Student: The target is the NIF system FeS cluster assembly NifU C-terminal domain-containing protein.

Target sequence: MREKVEEVINKIRPSLQMDGGDIELIDVKDGVVKVMLKGACGSCPMSTMTLKMGVERAVKEAIPEVKEVIAI

Starting nanobody: QVQLQESGGGLVQAGGSLRLSCTTSGFAFILLDLSWFRQAPGEEREFVGAIGGFKDRTDYADSVKGRFTISRDNAKNTFYLQMNSLKTEDTAVYYCAASVTPAEYPDREESYDYWGQGTQVTVSS

Predicted starting complex, target first:
């Protein structure tokens, strides 16, 4: 599961980097994915929540076994 | 703040083809839900088509299905409307629109928070 999740994150990262942000995969356990949103993406609570929702949809579409994505 | 800019509009003969582009900035492009709408003179703005989700799910209005195709290029932060077999009734100002959250109803204007200024498409007989 972690390898598939990392592939999805790698596809998303360039788009975030173009807008001054970044994303790091922290952990994958029991169907729960933890990510860290960095830079401009991680500095505003509303932006963080909006990005977390988009990342979660992308991960779940690619990997239906994922239960949720948590942004730390 | 998401910004959108349409280009590629113009005059084309019926039966012809035209490709519109919409370039975005201000949010992670791959995560946007994106759409095209159009407005003919004296009419309400109508849905043309949408592309969204990680797997690029598309949806089209019945009036354009089979003739219009939406695609995107994540490397250029740009998505496209390819219009083939154009008819005079396709004459309108075309708008691109974006949502930073998943669009629950991709065919509704209310689903999209950000809009371009529009590009004119005129189909002559």
């Amino acid at each position: 599961m972690r390898e598939k999740v990392e592939e999805v994150i790698n596809k998303i990262r360039p788009s975030l980097q173009m807008d001054g942000g970044d994303i790091e995969l922290i952990d994958v356990k029991d169907g729960v994915v933890k990510v860290m949103l960095k830079g401009a993406c991680g500095s505003c609570p509303m932006s963080t929540m909006t990005l977390k929702m988009g990342v979660e949809r992308a991960v779940k579409e690619a990997i239906p076994e994922v239960k949720e994505v948590i942004a730390i | 703040q998401v910004q959108l800019q349409e280009s590629g509009g113009g005059l084309v003969q019926a039966g012809g083809s035209l490709r519109l582009s919409c370039t975005t900035s201000g949010f992670a492009f791959i995560l946007l839900d994106l759409s095209w709408f159009r407005q003919a003179p004296g009419e309400e703005r109508e849905f043309v088509g949408a592309i969204g989700g990680f797997k690029d799910r598309t949806d089209y209005a019945d009036s354009v299905k089979g003739r219009f195709t939406i695609s995107r290029d994540n490397a250029k932060n740009t998505f496209y409307l390819q219009m083939n077999s154009l008819k005079t009734e396709d004459t309108a100002v075309y708008y691109c629109a974006a949502s930073v959250t998943p669009a629950e109803y991709p065919d509704r204007e209310e689903s999209y928070d950000y809009w371009g200024q529009g590009t004119q498409v005129t189909v002559s007989s």

Tutor: Every structure and binding outcome here comes from computation, not from measurement.

Student: The first round makes P102K in the nanobody, numbered straight along its chain. Pro102, in CDR3, rests against the target's Arg57. Does the change compromise predicted binding?

Tutor: No, it's an improvement, so this variant becomes the template, the best design so far and the base for further changes. Lys102 also lies against Arg57, while the binder's Phe27 gains target Met46 and its Thr101 leaves target Met53. Removing proline's rigid ring may let the loop settle differently.

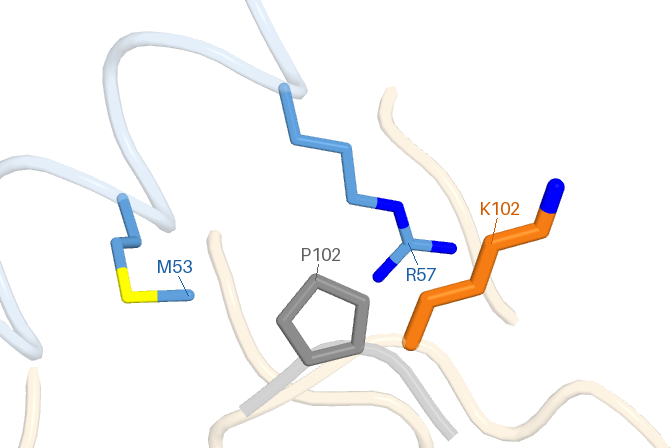
P102K beside target Met53 and Arg57, with the old side chain gray, the new one orange and target residues blue. Each close-up shows one of several predicted models, with close polar atoms joined by dashes; the discussion ignores those that don't recur across predictions.

Student: Gly52, in CDR2, only grazes target Arg57. Is modelled binding diminished in the G52R variant?

Tutor: No, it is enhanced, and Arg52 joins the template. It makes hardly more contact than glycine, so the contacts don't explain the gain.

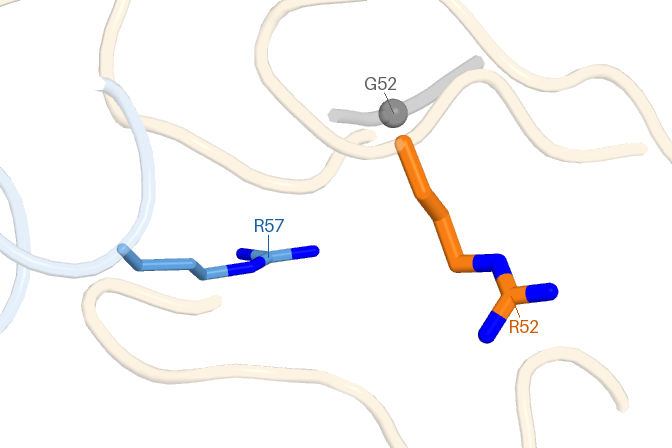
G52R beside target Arg57.

Student: The binder's Phe29 brushes target Ser15, while its Arg52 skims target Arg57 and its Lys102 leans on that arginine. How does binding shift, if at all, with F29G, R52N and K102T?

Tutor: The prediction shifts downward, and the template stays. Asn52 remains marginal, Thr102 hydrogen-bonds to Arg57, and the binder's Gly29 backbone and Asn77 bond to Ser15. Added hydrogen bonds need not help, since they replace bonds to water, but no single change can be blamed.

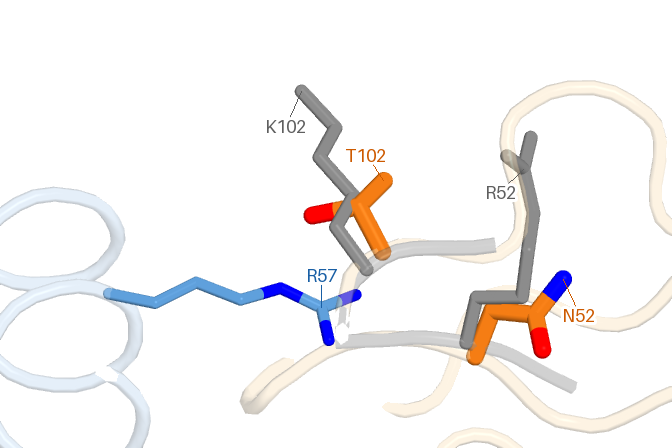
K102T and R52N beside target Arg57.

Student: Gly26, in CDR1, lightly touches target Asp19. Does G26F compromise predicted binding?

Tutor: Yes, severely, and it is dropped. The nanobody has no reliable placement on the target, so there are no new contacts to read. Perhaps the ring lacks room, or the loop needs a backbone shape that glycine adopts easily.

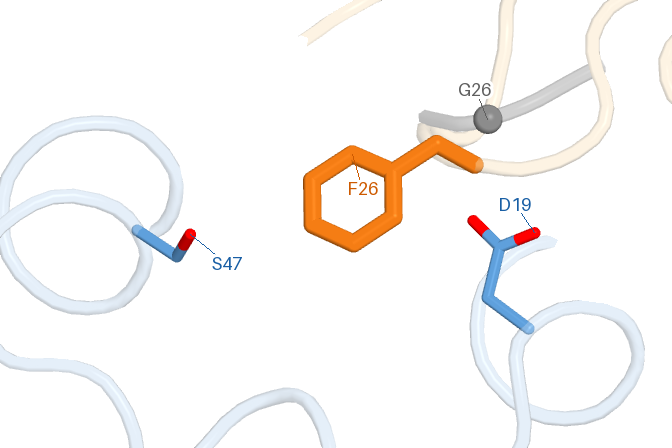
G26F near target Asp19 and Ser47.

Student: Next come R52L, K55L and S111E. The binder's Arg52 grazes target Arg57, its Lys55 hydrogen-bonds to the backbone of target Glu61, and its Ser111 has no lasting contact. Is binding diminished?

Tutor: No, it is predicted to be enhanced, and all three enter the template. Leu55 now rests against Glu61, Leu52 still only grazes Arg57, and Glu111 makes no steady contact. Leucine may suit the carbon stem of that glutamate, though this round cannot divide the credit.

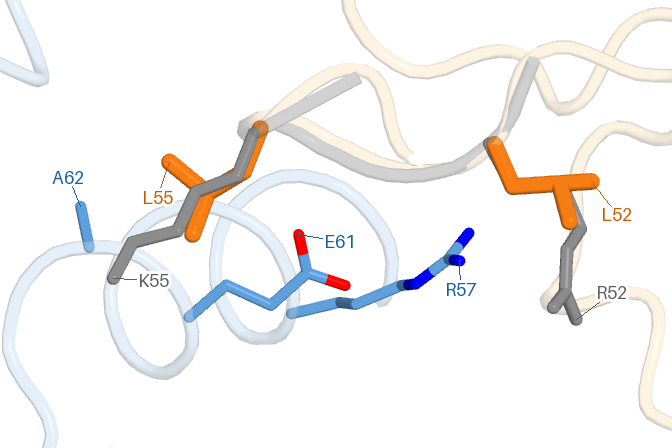
K55L and R52L with target Arg57, Glu61 and Ala62.

Student: The binder's Phe27 covers target Thr50 and Leu51, and its Ile30 meets target Lys11, Ile12 and Ser15. Its Phe54 sits among target Val8, Lys11, Ile12, Ala58 and Ala62. How does binding shift with F27H, I30S and F54Y?

Tutor: Sharply downward in the prediction, so none is kept. His27 retains the old contacts, Ser30 hydrogen-bonds to Ser15 but loses isoleucine's packing, and Tyr54 loses Ile12. All three add polarity, which probably suits this largely greasy helical surface poorly.

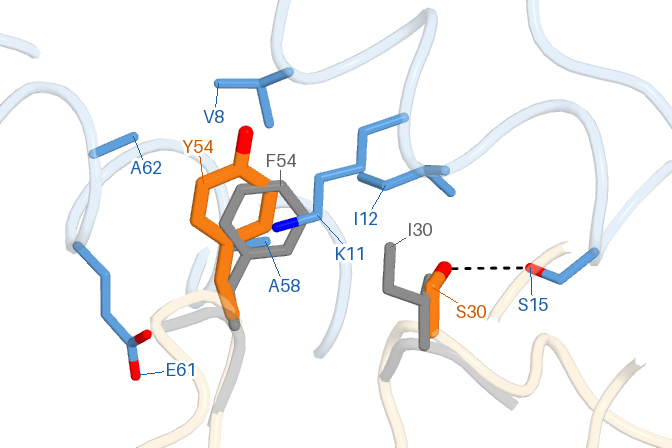
F54Y and I30S with target Val8, Lys11, Ile12, Ser15, Ala58, Glu61 and Ala62.

Student: The binder's Ala28 nestles against target Ser15 and Leu16, its Phe54 fills the patch just described, and its Lys102 meets target Arg57. Do A28T, F54L and K102E compromise modelled binding?

Tutor: Yes, and the template stands. Thr28 gains hydrogen bonds to target Asp19, but the binder's Phe27 loses its backbone bond there. Leu54 no longer reaches target Val8, Ile12 or Ala62, and Glu102 touches Arg57 without a salt bridge. The emptier patch is a plausible cause, though not an isolated one.

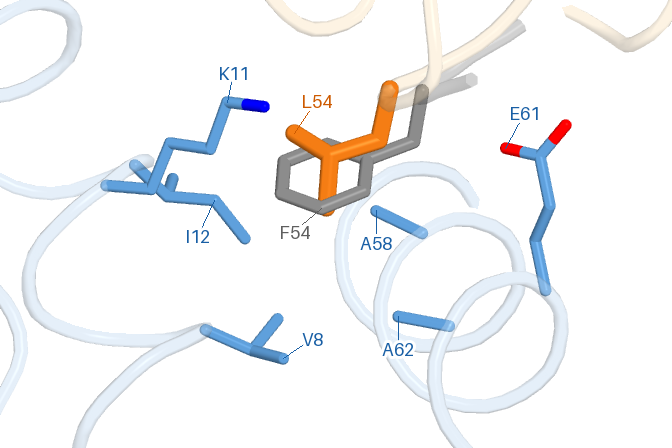
F54L among target Val8, Lys11, Ile12, Ala58, Glu61 and Ala62.

Student: Leu55, in CDR2, lies against target Glu61. Is predicted binding diminished with L55G?

Tutor: Yes, greatly, so leucine stays. Gly55 scarcely reaches Glu61. Losing the side chain may both remove packing and loosen the loop.

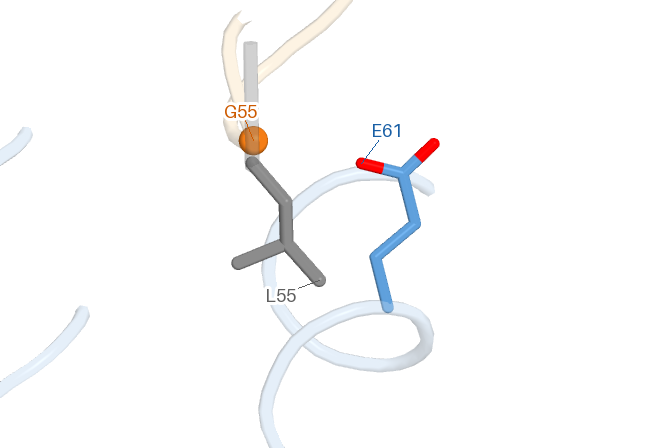
L55G beside target Glu61.

Student: How does binding shift if L55Y replaces that same leucine next to Glu61?

Tutor: It is computed to fall steeply, and the change is discarded. Tyr55 touches target Glu61 and Ala62, while the binder's Phe54 loses Ala62. The larger ring may crowd its neighbour.

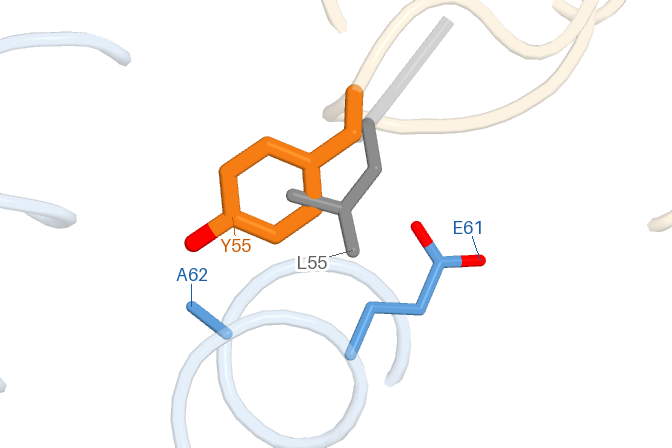
L55Y beside target Glu61 and Ala62.

Student: Does L55H, at the same Glu61 contact, compromise predicted binding?

Tutor: Yes, heavily, and leucine remains. His55 also reaches target Glu61 and Ala62, and the binder's Phe54 loses both Ala62 and its backbone hydrogen bond to Glu61. Again, a ring here seems to gain contact at Phe54's expense.

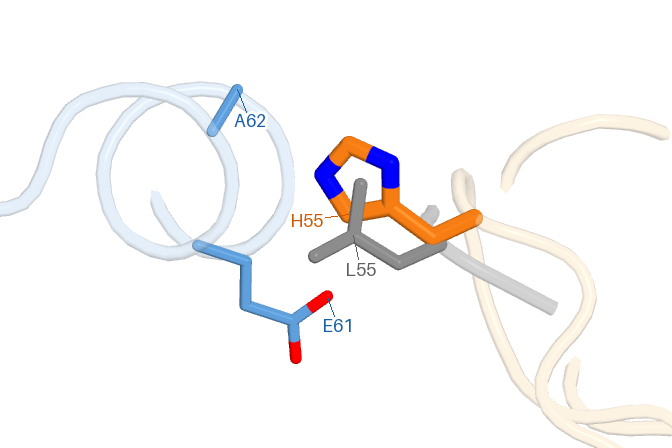
L55H beside target Glu61 and Ala62.

Student: In this template, Gly26 bonds through its backbone to target Asp19, Ala28 meets target Ser15 and Leu16, and Leu55 meets target Glu61. Is binding diminished with G26A, A28D and L55F?

Tutor: Yes, the prediction is far worse, with no dependable bound arrangement, and none is kept. Asp28 might repel Asp19, and the other changes echo earlier losses at positions 26 and 55, but their effects can't be separated.

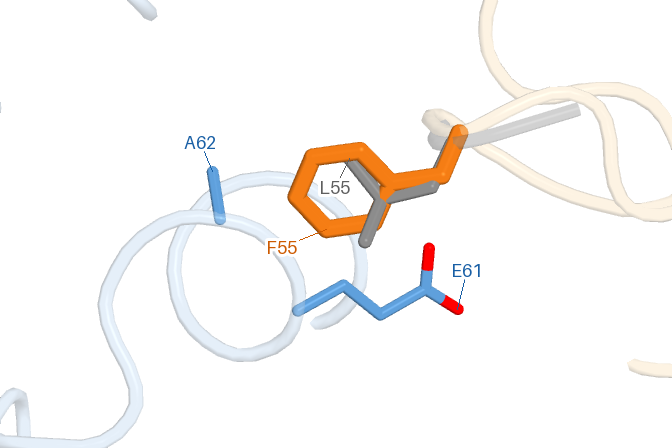
L55F near target Glu61 and Ala62, with the variant laid onto the earlier design's pose.

Student: What about I30V, G53D and F54N? The binder's Ile30 and Phe54 share target Lys11 and Ile12, and its Gly53 skims target Arg57 and Glu61. Which way does binding shift?

Tutor: Far downward in the model, leaving the template unchanged. No trustworthy pose emerges. Shrinking two hydrophobic side chains could strip away packing, and an aspartate near Glu61 could add repulsion.

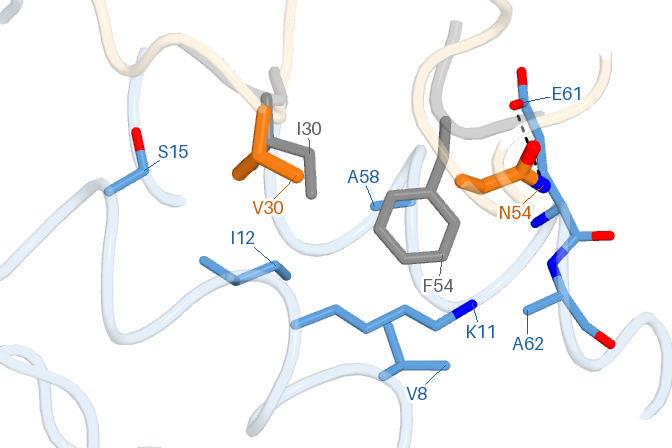
F54N and I30V with target Val8, Lys11, Ile12, Ser15, Ala58, Glu61 and Ala62.

Student: Asp33, in CDR1, forms a salt bridge with target Arg57. Does D33Y compromise predicted binding?

Tutor: Yes, by a wide margin, so aspartate stays. Tyr33 only brushes target Arg57 and Glu61, and the binder's Lys102 loses Arg57 too. The negative charge probably both attracts that arginine and holds it in position.

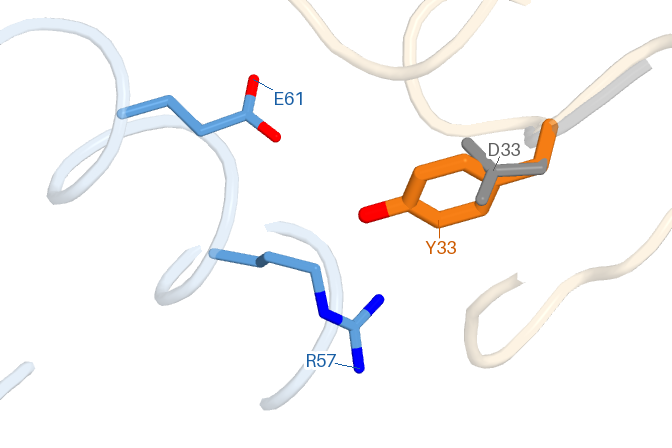
D33Y beside target Arg57 and Glu61.

Student: The binder's Phe29 grazes target Ser15, its Ile30 lies against target Lys11, Ile12 and Ser15, and its Gly53 skims target Arg57 and Glu61. Is binding diminished with F29R, I30F and G53L?

Tutor: Yes, it is expected to be much weaker, and all three are dropped. The complex has no convincing arrangement. Extra bulk at positions 30 and 53 might hold the surfaces apart, but there are no contacts to confirm it.

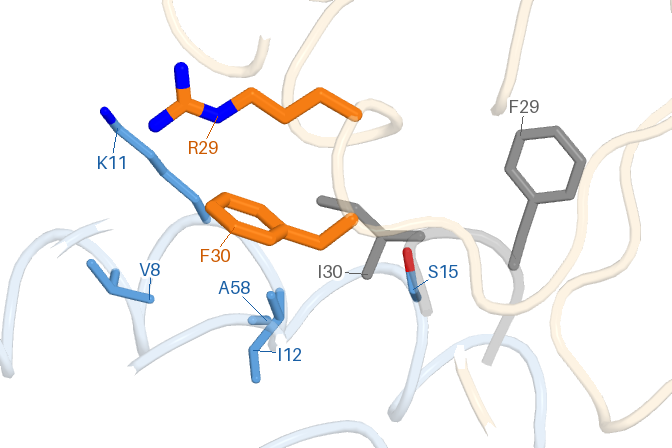
I30F and F29R with target Val8, Lys11, Ile12, Ser15 and Ala58.

Student: Leu32, in CDR1, has no consistent contact with the target. How does predicted binding shift, if at all, with L32I?

Tutor: It shifts downward, so leucine is retained. Ile32 makes no steady contact either, yet the binder's Phe27 comes away from target Thr50 and Leu51. Branching closer to the backbone may reshape the loop.

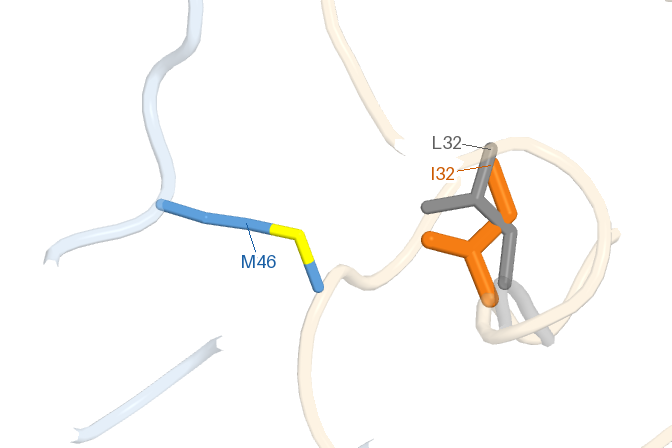
L32I with target Met46.

Student: The binder's Leu52 just brushes target Arg57. Does L52R compromise binding relative to the template?

Tutor: No, the prediction roughly matches it, and the template keeps Leu52. Arg52 is just as peripheral, suggesting that the earlier three-change gain owes more to K55L or S111E. The binder's Leu55 loses its packing on target Glu61 at no clear cost, so that contact alone can't explain leucine's value.

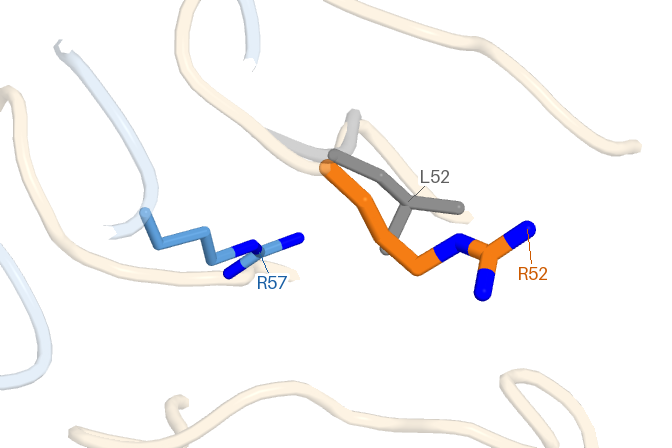
L52R beside target Arg57.

Student: Which design is best overall?

Tutor: The template carrying G52L, K55L, P102K and S111E relative to the start. It is predicted to bind far better than the starting nanobody, with moderate confidence in the modelled interface.

Its sequence: QVQLQESGGGLVQAGGSLRLSCTTSGFAFILLDLSWFRQAPGEEREFVGAILGFLDRTDYADSVKGRFTISRDNAKNTFYLQMNSLKTEDTAVYYCAASVTKAEYPDREEEYDYWGQGTQVTVSS

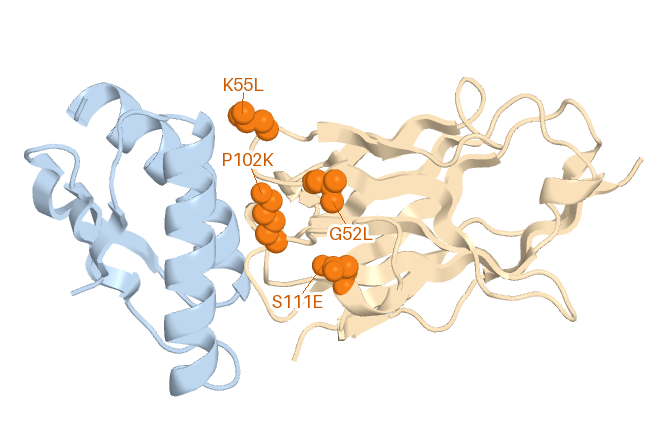
The whole final complex, with the target pale blue, the binder pale orange and side chains that differ from the start as orange spheres.

Student: What does this target want from a binder?

Tutor: The predictions favor hydrophobic side chains against its helices. The binder's Phe54 spans target Val8, Lys11, Ile12, Ala58 and Ala62, its Ile30 and Leu31 meet at target Ile12, and its Phe27 covers target Thr50 and Leu51. Polar contacts surround that packing: the binder's Asp33 pairs with target Arg57, and the CDR1 backbone bonds to target Ser15 and Asp19.

On the binder, they also favor glycine at 26, leucine at 32 and 55, and lysine over proline at 102, while 52 accepts leucine or arginine. They argue against bulk at 26, glycine or rings at 55, and giving up the charge at 33. Smaller or more polar residues at 30 and 54 also look unfavorable, though that evidence comes only from combined changes.